Stepwise edits to an antibody Fv against an NlpC/P60 protein

The target is an NlpC/P60 domain-containing protein, and the sequence used here may cover just one domain of it.

Target sequence: MRLTLNNLVGTPWKELPCWELVVEVYKRAGIQLEPYATYWPDMNSPWHEVKEPEVGDIIVMNLYGNNADHIAVYVGEGKMIHSTEYAGVCIVPIDRLRKRILGVYRHKEAQND

Starting antibody Fv: VH: QVQLQESGPGLVKPSETLSLTCTVSGHNVKYFAKHWVRQAPGKGLEWLGVIDPFGRKTYNTPFTSRLTISVDTSKNQFSLKLSSVTAADTAVYYCARLDTEQSNHWGQGTLVTVSS VL: EIVLTQSPDFQSVTPKEKVTITCRASQSVENWLHWYQQKPDQSPKLLIKHASTLVSGIPSRFSGSGSGTDFTLTINSLEAEDAATYYCQQSMKAPSTFGQGTKLEIK

Predicted starting complex, target first:
């Protein structure tokens, strides 16, 4: 999956919260996502769980202690883009939040890169 | 099969709080955005608000000061509270899953009448 | 808020005729426009999603078209069971909004 990320880093969280960032990234890749978060791994989901991330995969996290409460997009080289109240949109190493990761998911419309 | 069912009092006095519960079966309530929609007798559909899988709430503008949507994952339920009701809040209330990629499911609706 | 305006408000039609209902959005909703059917005392039922995609189990006489701000629901050969109220809904931006409805009656 090819990502276009220009002008995203530094966007305030109020303008682009975590799911809305994912929607924008996927929109730039030509894939429409639900405007409200929908990432559950049921049999009819457009998402399937993967063991190792590839560019474009979503990383679902328990960041705030509420189970599946945060989400990021894998951007390659062990890094992810996400949006937090504190930092807004930023790219960080996955290892910083590895213990918070609940699962990694791939969209059925995503292509291998 | 996913099913949604509204429950709660059908009669509420003016100035009190309307309180409804949606019971979900066949799927985990945590995994989808949970909507409330209402329809006054003889009128159109009015979207009230949503709570998403992250717990984030968005309410339609006229209701921001009166509406609360909450989730009880242990009971597989979500709820609506609308405070300070008037006769204008008389309606059929629907809980709904409004996804278009997977499933679109509505409860059967429950009439709530606001009357003295 | 994105306002959806349907036309007509009401239509009385003869069976087997073609029916066209329009929905205009006050700003672009891309293809995040959906059509619902509601019969008396029933919950709304999704017919068409993403402007033009027919929902599984819905008869092929129903079709949708449009994008951006102008959308159309078409019933190619009306049947008696199609007497209902039809709503468009946008899900692109909160608050999600519905059109005012179009009531179809059989003549």

The site centres on a target loop running from Q32 to W40, flanked by helical residues such as C18, W19 and E20 and by the region around D69. The starting antibody meets it with all three heavy-chain complementarity-determining regions (CDRs) and with CDR-L1. Numbering is sequential along each chain, not by an antibody scheme. All structures and binding outcomes here are computed, not measured.

Each step edits the running best, initially the starting design, and only edits predicted to improve on it are carried forward.

Step 1 changes heavy-chain D to L at position 52 and F to N at position 54, and the predicted effect on binding is unfavorable. Heavy-chain D52 has no stable contact, but F54 rests against target C18, W19, A37, Y39 and D69. The variant cannot be placed reliably on the target. Polar asparagine may suit this largely nonpolar patch poorly, though the two edits cannot be separated.

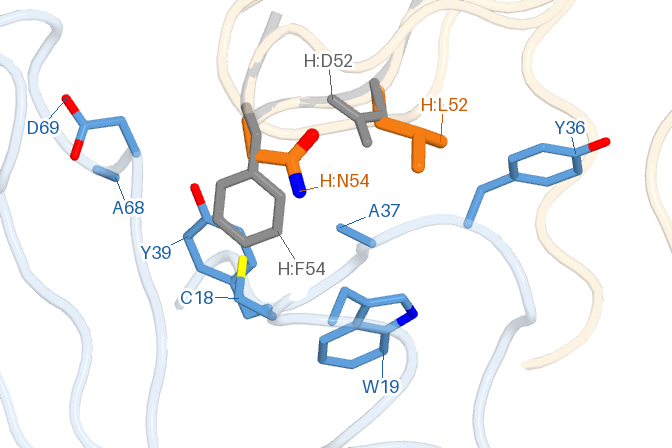
Heavy-chain F to N at position 54 and D to L at position 52 are overlaid on the earlier pose near target W19, A37 and D69, with old side chains gray, new ones orange and target residues blue. The close-ups each come from a single predicted structure, whose polar contacts are dashed; only those that persist from model to model count as bonds in the text.

Step 2 changes heavy-chain K to H at position 30 and P to V at position 53, and with both the binder likely ranks above the running best. Heavy-chain position 30 trades a glancing contact with target N66 to A68 for one with W40. Where heavy-chain P53 meets only target A37, valine reaches A37, T38 and Y39 and forms a backbone hydrogen bond with A37, plausibly through the amide hydrogen that proline lacks. Heavy-chain H27 and A33 lose some packing. Both edits are carried forward and share the credit.

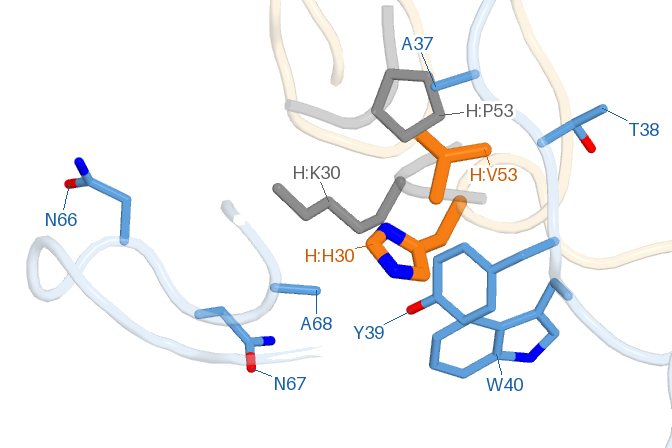
Heavy-chain P to V at position 53 and K to H at position 30 appear with target A37 to W40 and N66 to A68.

In step 3, bearing light-chain S to F at position 96, the binder is predicted to bind more strongly. Serine in this CDR-L3 position only grazes target Y36, whereas phenylalanine packs against it, probably burying more of the tyrosine ring. Heavy-chain Y31 also gains a hydrogen bond to target N67, and heavy-chain D99 no longer sits near the like charge of target E34. The edit is kept.

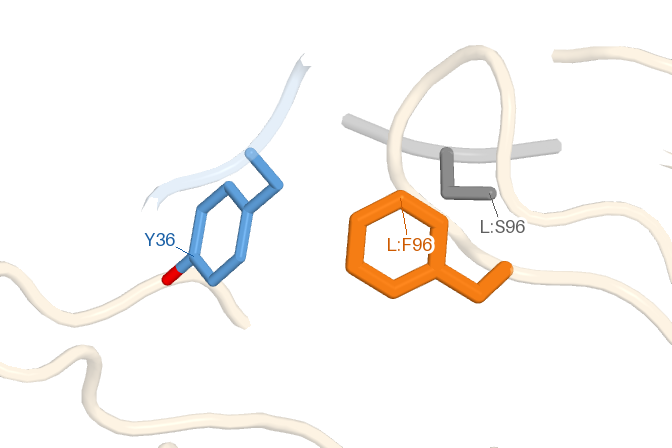
Light-chain S to F at position 96 appears beside target Y36.

In step 4, following heavy-chain Y to R at position 31, the binder is expected to bind more weakly. This CDR-H1 tyrosine contacts target W40, N67 and A68. Arginine keeps the W40 contacts and forms a salt bridge with target D42, but leaves N67 and A68, as does neighboring heavy-chain H30. The new charge pair apparently does not repay the losses.

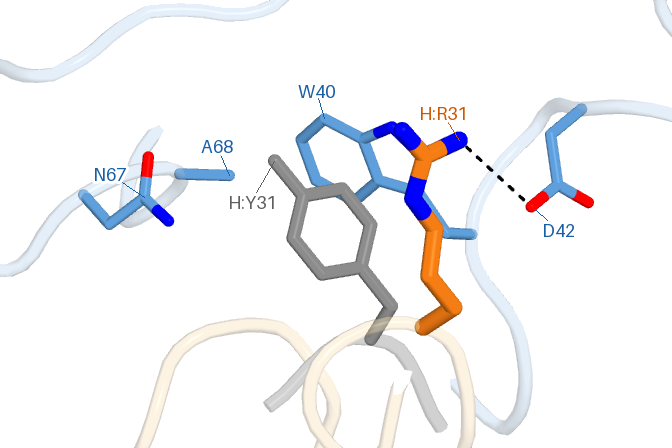
Heavy-chain Y to R at position 31 appears with target W40, D42, N67 and A68.

Step 5, heavy-chain Y to N at position 31, gives a stronger predicted hit than the running best. Asparagine retains only the backbone hydrogen bond with target W40, giving up tyrosine's packing and its bond to target N67. The contacts do not explain the gain, although a compact polar residue may be easier to accommodate here. The edit joins the running best.

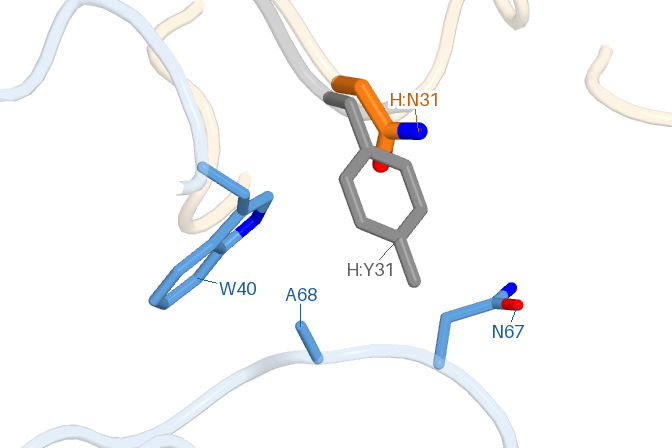
Heavy-chain Y to N at position 31 appears with target W40, N67 and A68.

Should light-chain W be changed to L at position 32, as in step 6, recognition of the target is predicted to deteriorate sharply. The CDR-L1 tryptophan lies across target Q32, L33, E34 and P35. With leucine, the antibody adopts another pose, where this residue merely brushes target N44. The broad indole ring seems to be an anchor that a smaller hydrophobic group cannot replace.

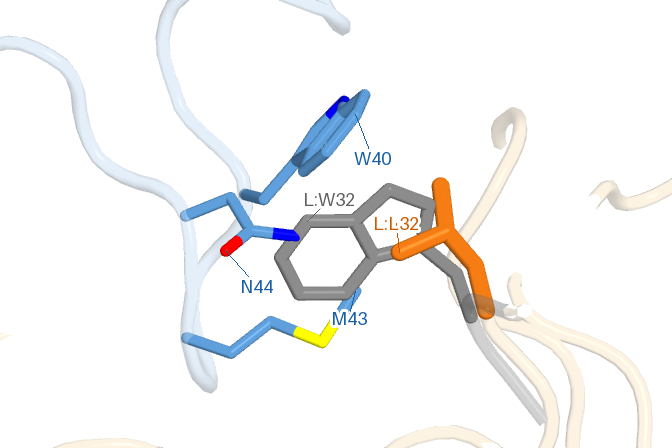
Light-chain W to L at position 32 appears near target W40, M43 and N44, with the old binder overlaid on the new pose.

Step 7 changes heavy-chain N to P at position 31 and Q to N at position 102, and the computed effect is highly unfavorable. Both new residues lean on target W40, but the backbone bond to it disappears, as do the contacts of heavy-chain Q102 with target Y39 and S45. Heavy-chain H30 and A33 also lose hydrogen bonds. Proline's constrained backbone, asparagine's shorter reach, or both could be responsible.

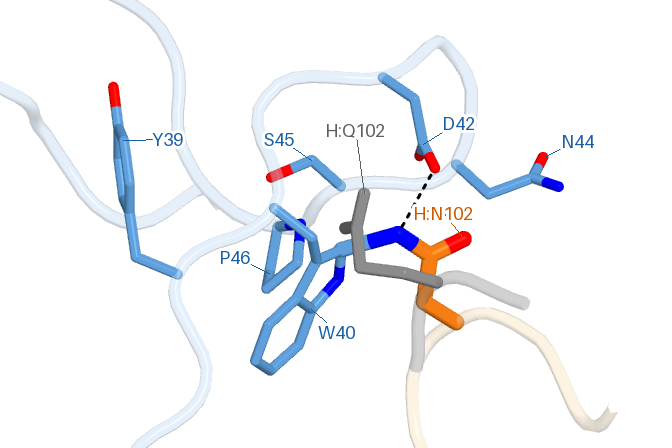
Heavy-chain Q to N at position 102 appears with target Y39, W40 and S45.

In step 8, with heavy-chain E to H at position 101, the binder likely ranks below the running best. This CDR-H3 glutamate sits near the like charge of target E34, yet also packs against and hydrogen bonds to target Y39. Histidine contacts E34 without that repulsion but loses Y39. Relieving an apparent charge conflict may therefore cost more than it returns.

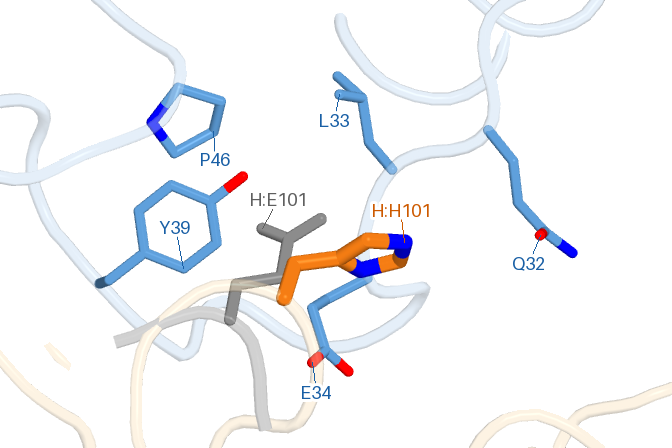
Heavy-chain E to H at position 101 appears with target E34 and Y39.

In step 9, bearing heavy-chain F to V at position 54, the binder has about the same predicted binding strength. Valine keeps target A37 and W40 while giving up C18, W19 and D69. Elsewhere, heavy-chain H35 and V53 gain hydrogen bonds to target Y36 and A37, respectively, which may compensate. A smaller hydrophobic group seems sufficient, but without a gain the running best keeps phenylalanine.

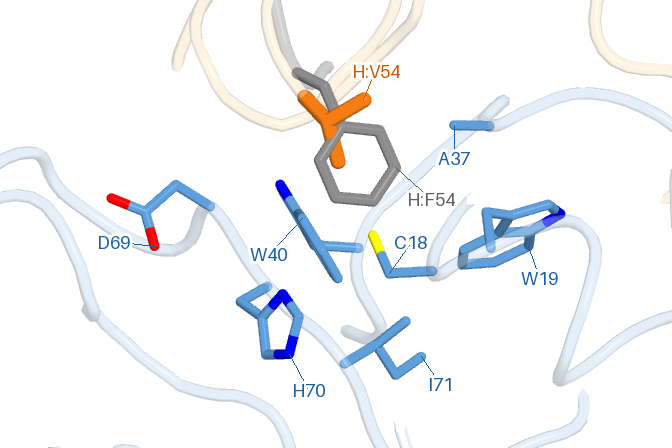
Heavy-chain F to V at position 54 appears with target C18, W19, A37, W40 and D69.

In step 10, following heavy-chain N to M at position 31, modelled binding is weaker. Methionine preserves the backbone bond with target W40 and adds packing against it, so the contacts alone do not account for the decline. Together with tyrosine and arginine, it suggests that larger side chains suit this position less well than asparagine.

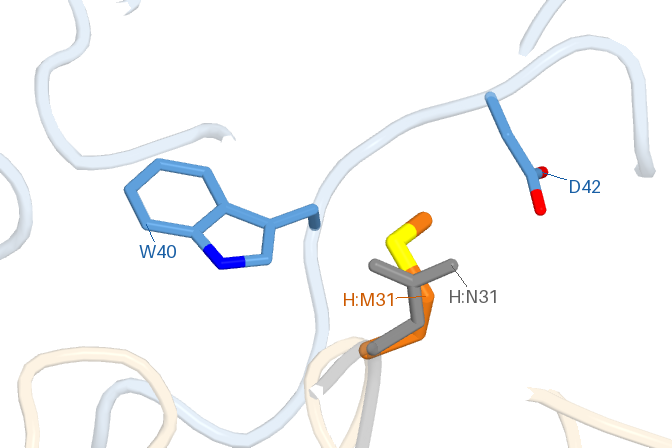
Heavy-chain N to M at position 31 appears with target W40 and D42.

Step 11, heavy-chain H to S at position 30, gives a weaker predicted hit than the running best. In the running best, histidine rests on target N67 and hydrogen bonds to the backbone of A68. Serine makes no lasting contact, probably because it is too short to span the gap.

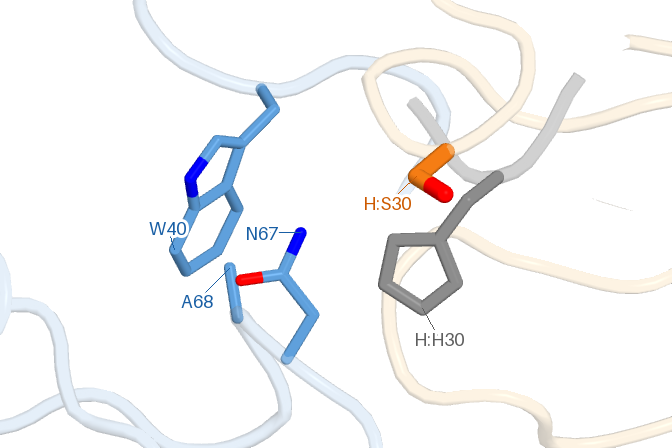
Heavy-chain H to S at position 30 appears with target W40, N67 and A68.

Should heavy-chain D be changed to W at position 52, as in step 12, recognition is expected to deteriorate greatly. The CDR-H2 aspartate hardly reaches target A37. Tryptophan presses against target Y36 and T38, but the salt bridge between heavy-chain R56 and target E20 is lost. The added bulk may disturb the loop, or the aspartate may help hold that arginine in place.

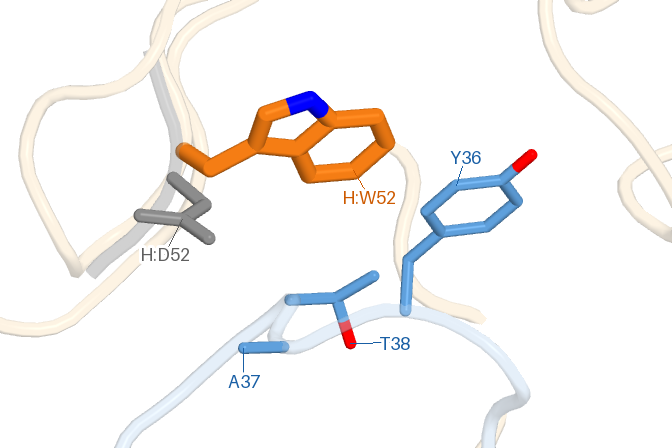
Heavy-chain D to W at position 52 appears with target Y36, A37 and T38.

Step 13 changes heavy-chain V to P at position 53 and E to Q at position 101, and the predicted effect is strongly unfavorable. Proline touches only target A37, where valine also reaches Y39 and W40. Glutamine bonds to the backbone of target Q32 and E34 but leaves Y39. Heavy-chain N31 and A33 lose their backbone bonds to the central target loop, suggesting a poorer alignment that cannot be assigned to either edit alone.

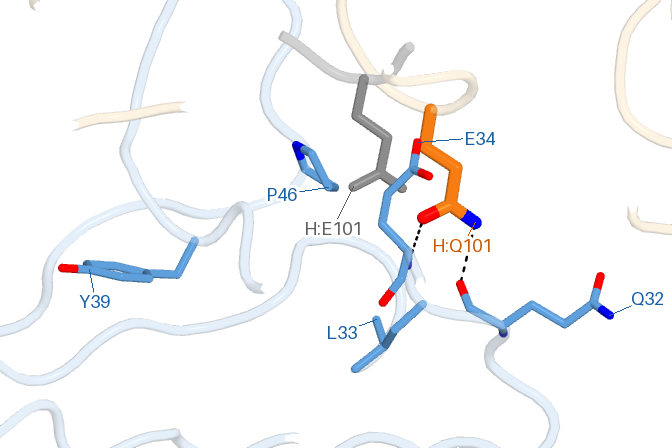
Heavy-chain E to Q at position 101 appears with target Q32, L33, E34 and Y39.

In step 14, with heavy-chain F to G at position 54, the binder likely ranks far below the running best. Glycine removes the side chain that meets target C18, W19, A37, W40 and D69, and no dependable binding pose emerges. Since valine is tolerated, the position appears to need some hydrophobic bulk, though glycine's flexibility may also contribute.

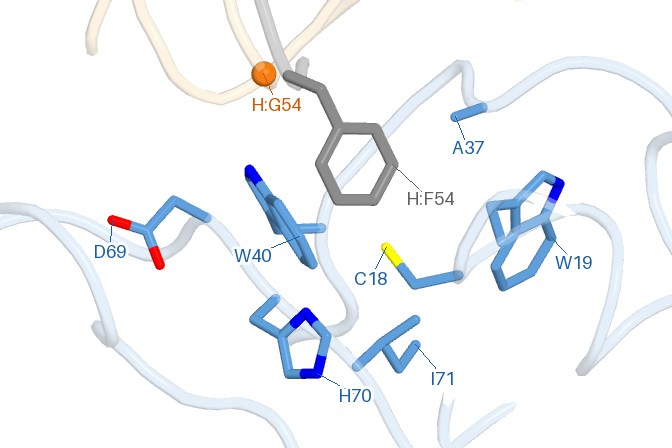
Heavy-chain F to G at position 54 is overlaid on the earlier pose near target W19, A37 and W40.

In step 15, bearing heavy-chain H to K at position 30 and light-chain M to D at position 92, the binder is predicted to bind less strongly. The pose changes: in place of histidine's contacts with target N67 and A68, lysine meets target W19 and Y36 and forms a salt bridge with E20. Aspartate loses methionine's faint contact with target P35. The new contacts belong to a different arrangement, so they do not simply add to the old interface.

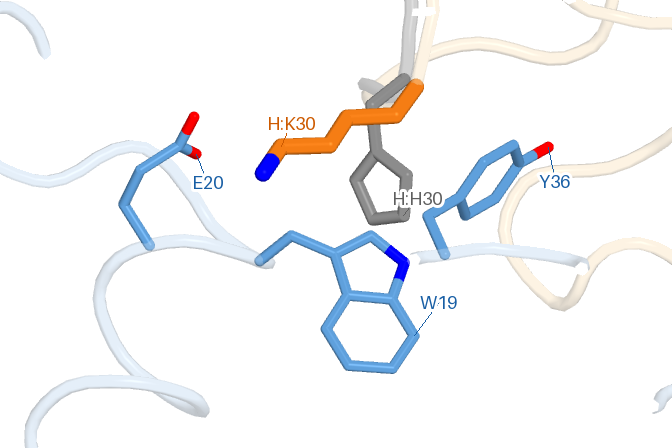
Heavy-chain H to K at position 30 appears near target W19, E20 and Y36, with the old binder overlaid on the new pose.

In step 16, following heavy-chain H to K at position 30 alone, computed binding is much weaker. Lysine keeps the hydrogen bond to the backbone of target A68 but loses the packing on N67, and heavy-chain E101 loses its bond to target Y39. Read alongside serine, this suggests that histidine's value lies in supplying a ring for packing as well as a hydrogen bond.

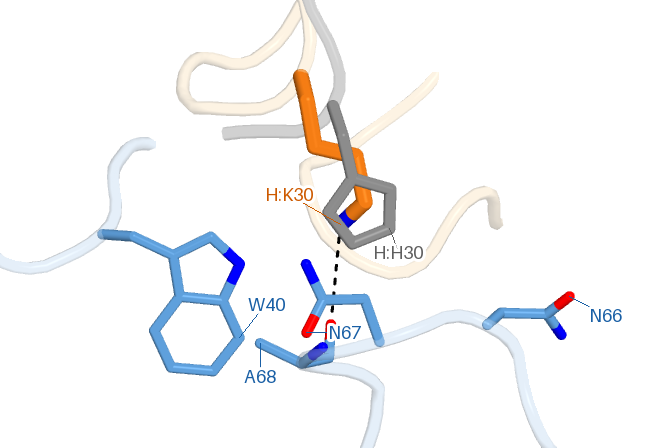
Heavy-chain H to K at position 30 appears with target W40, N66, N67 and A68.

Step 17, heavy-chain I to L at position 51 with R to N at position 56, gives a weaker predicted hit than the running best. Neither isoleucine nor leucine makes a persistent target contact. Arginine pairs with target E20, whereas the shorter, neutral asparagine finds no steady partner. The lost salt bridge is a plausible cause, but an indirect effect of leucine cannot be excluded.

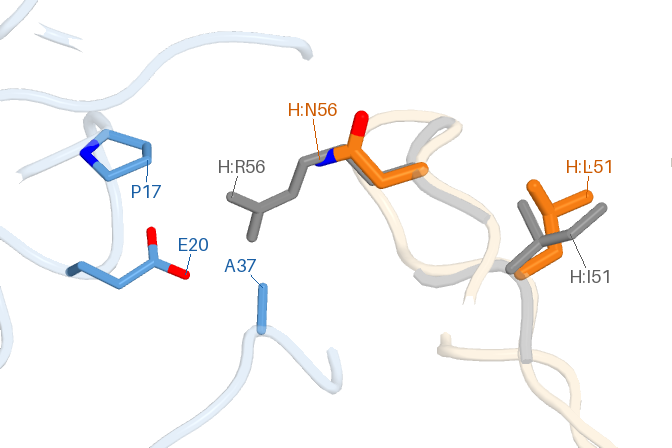
Heavy-chain R to N at position 56 and I to L at position 51 appear with target P17, E20 and A37.

The overall best is the design from step 5, predicted to rank far above the start. It carries heavy-chain K to H at position 30, Y to N at position 31 and P to V at position 53, plus light-chain S to F at position 96. Its interface is modelled with moderate confidence.

Final design: VH: QVQLQESGPGLVKPSETLSLTCTVSGHNVHNFAKHWVRQAPGKGLEWLGVIDVFGRKTYNTPFTSRLTISVDTSKNQFSLKLSSVTAADTAVYYCARLDTEQSNHWGQGTLVTVSS VL: EIVLTQSPDFQSVTPKEKVTITCRASQSVENWLHWYQQKPDQSPKLLIKHASTLVSGIPSRFSGSGSGTDFTLTINSLEAEDAATYYCQQSMKAPFTFGQGTKLEIK

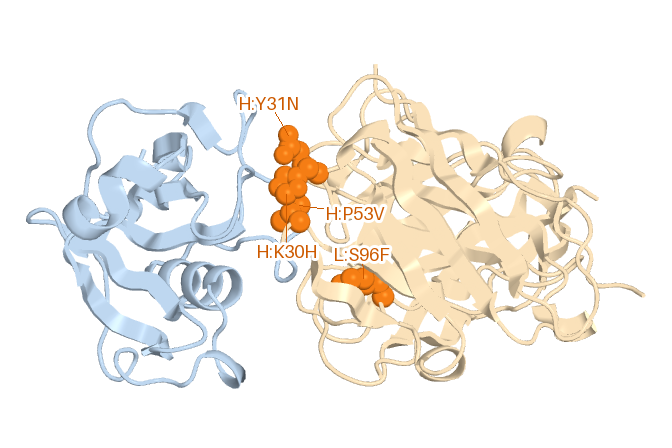
The whole final complex shows the target in pale blue and the binder in pale orange, with side chains that differ from the start as orange spheres.

The predictions favor a binder that covers the target's central loop with aromatic and hydrophobic groups: light-chain W32 across target Q32 to P35, light-chain F96 on target Y36, and heavy-chain V53 against target A37, Y39 and W40. Heavy-chain position 54 does about equally well with phenylalanine or valine.

Around this core, they favor heavy-chain H30 against target N67 and A68, and a compact heavy-chain N31, which with A33 pairs backbone to backbone with target W40 and T38. They also favor keeping heavy-chain E101 on target Y39. Evidence from paired edits, which is less certain, supports heavy-chain R56 opposite target E20 and heavy-chain Q102 near target S45.

The predictions argue against shrinking light-chain W32 to leucine and, in the heavy chain, against lysine or serine at position 30, large side chains at 31 or 52, glycine at 54, and possibly proline at 31 or 53. An extra contact or salt bridge tends not to help predicted binding when it comes at the expense of the pose or of the hydrogen bonds already in place.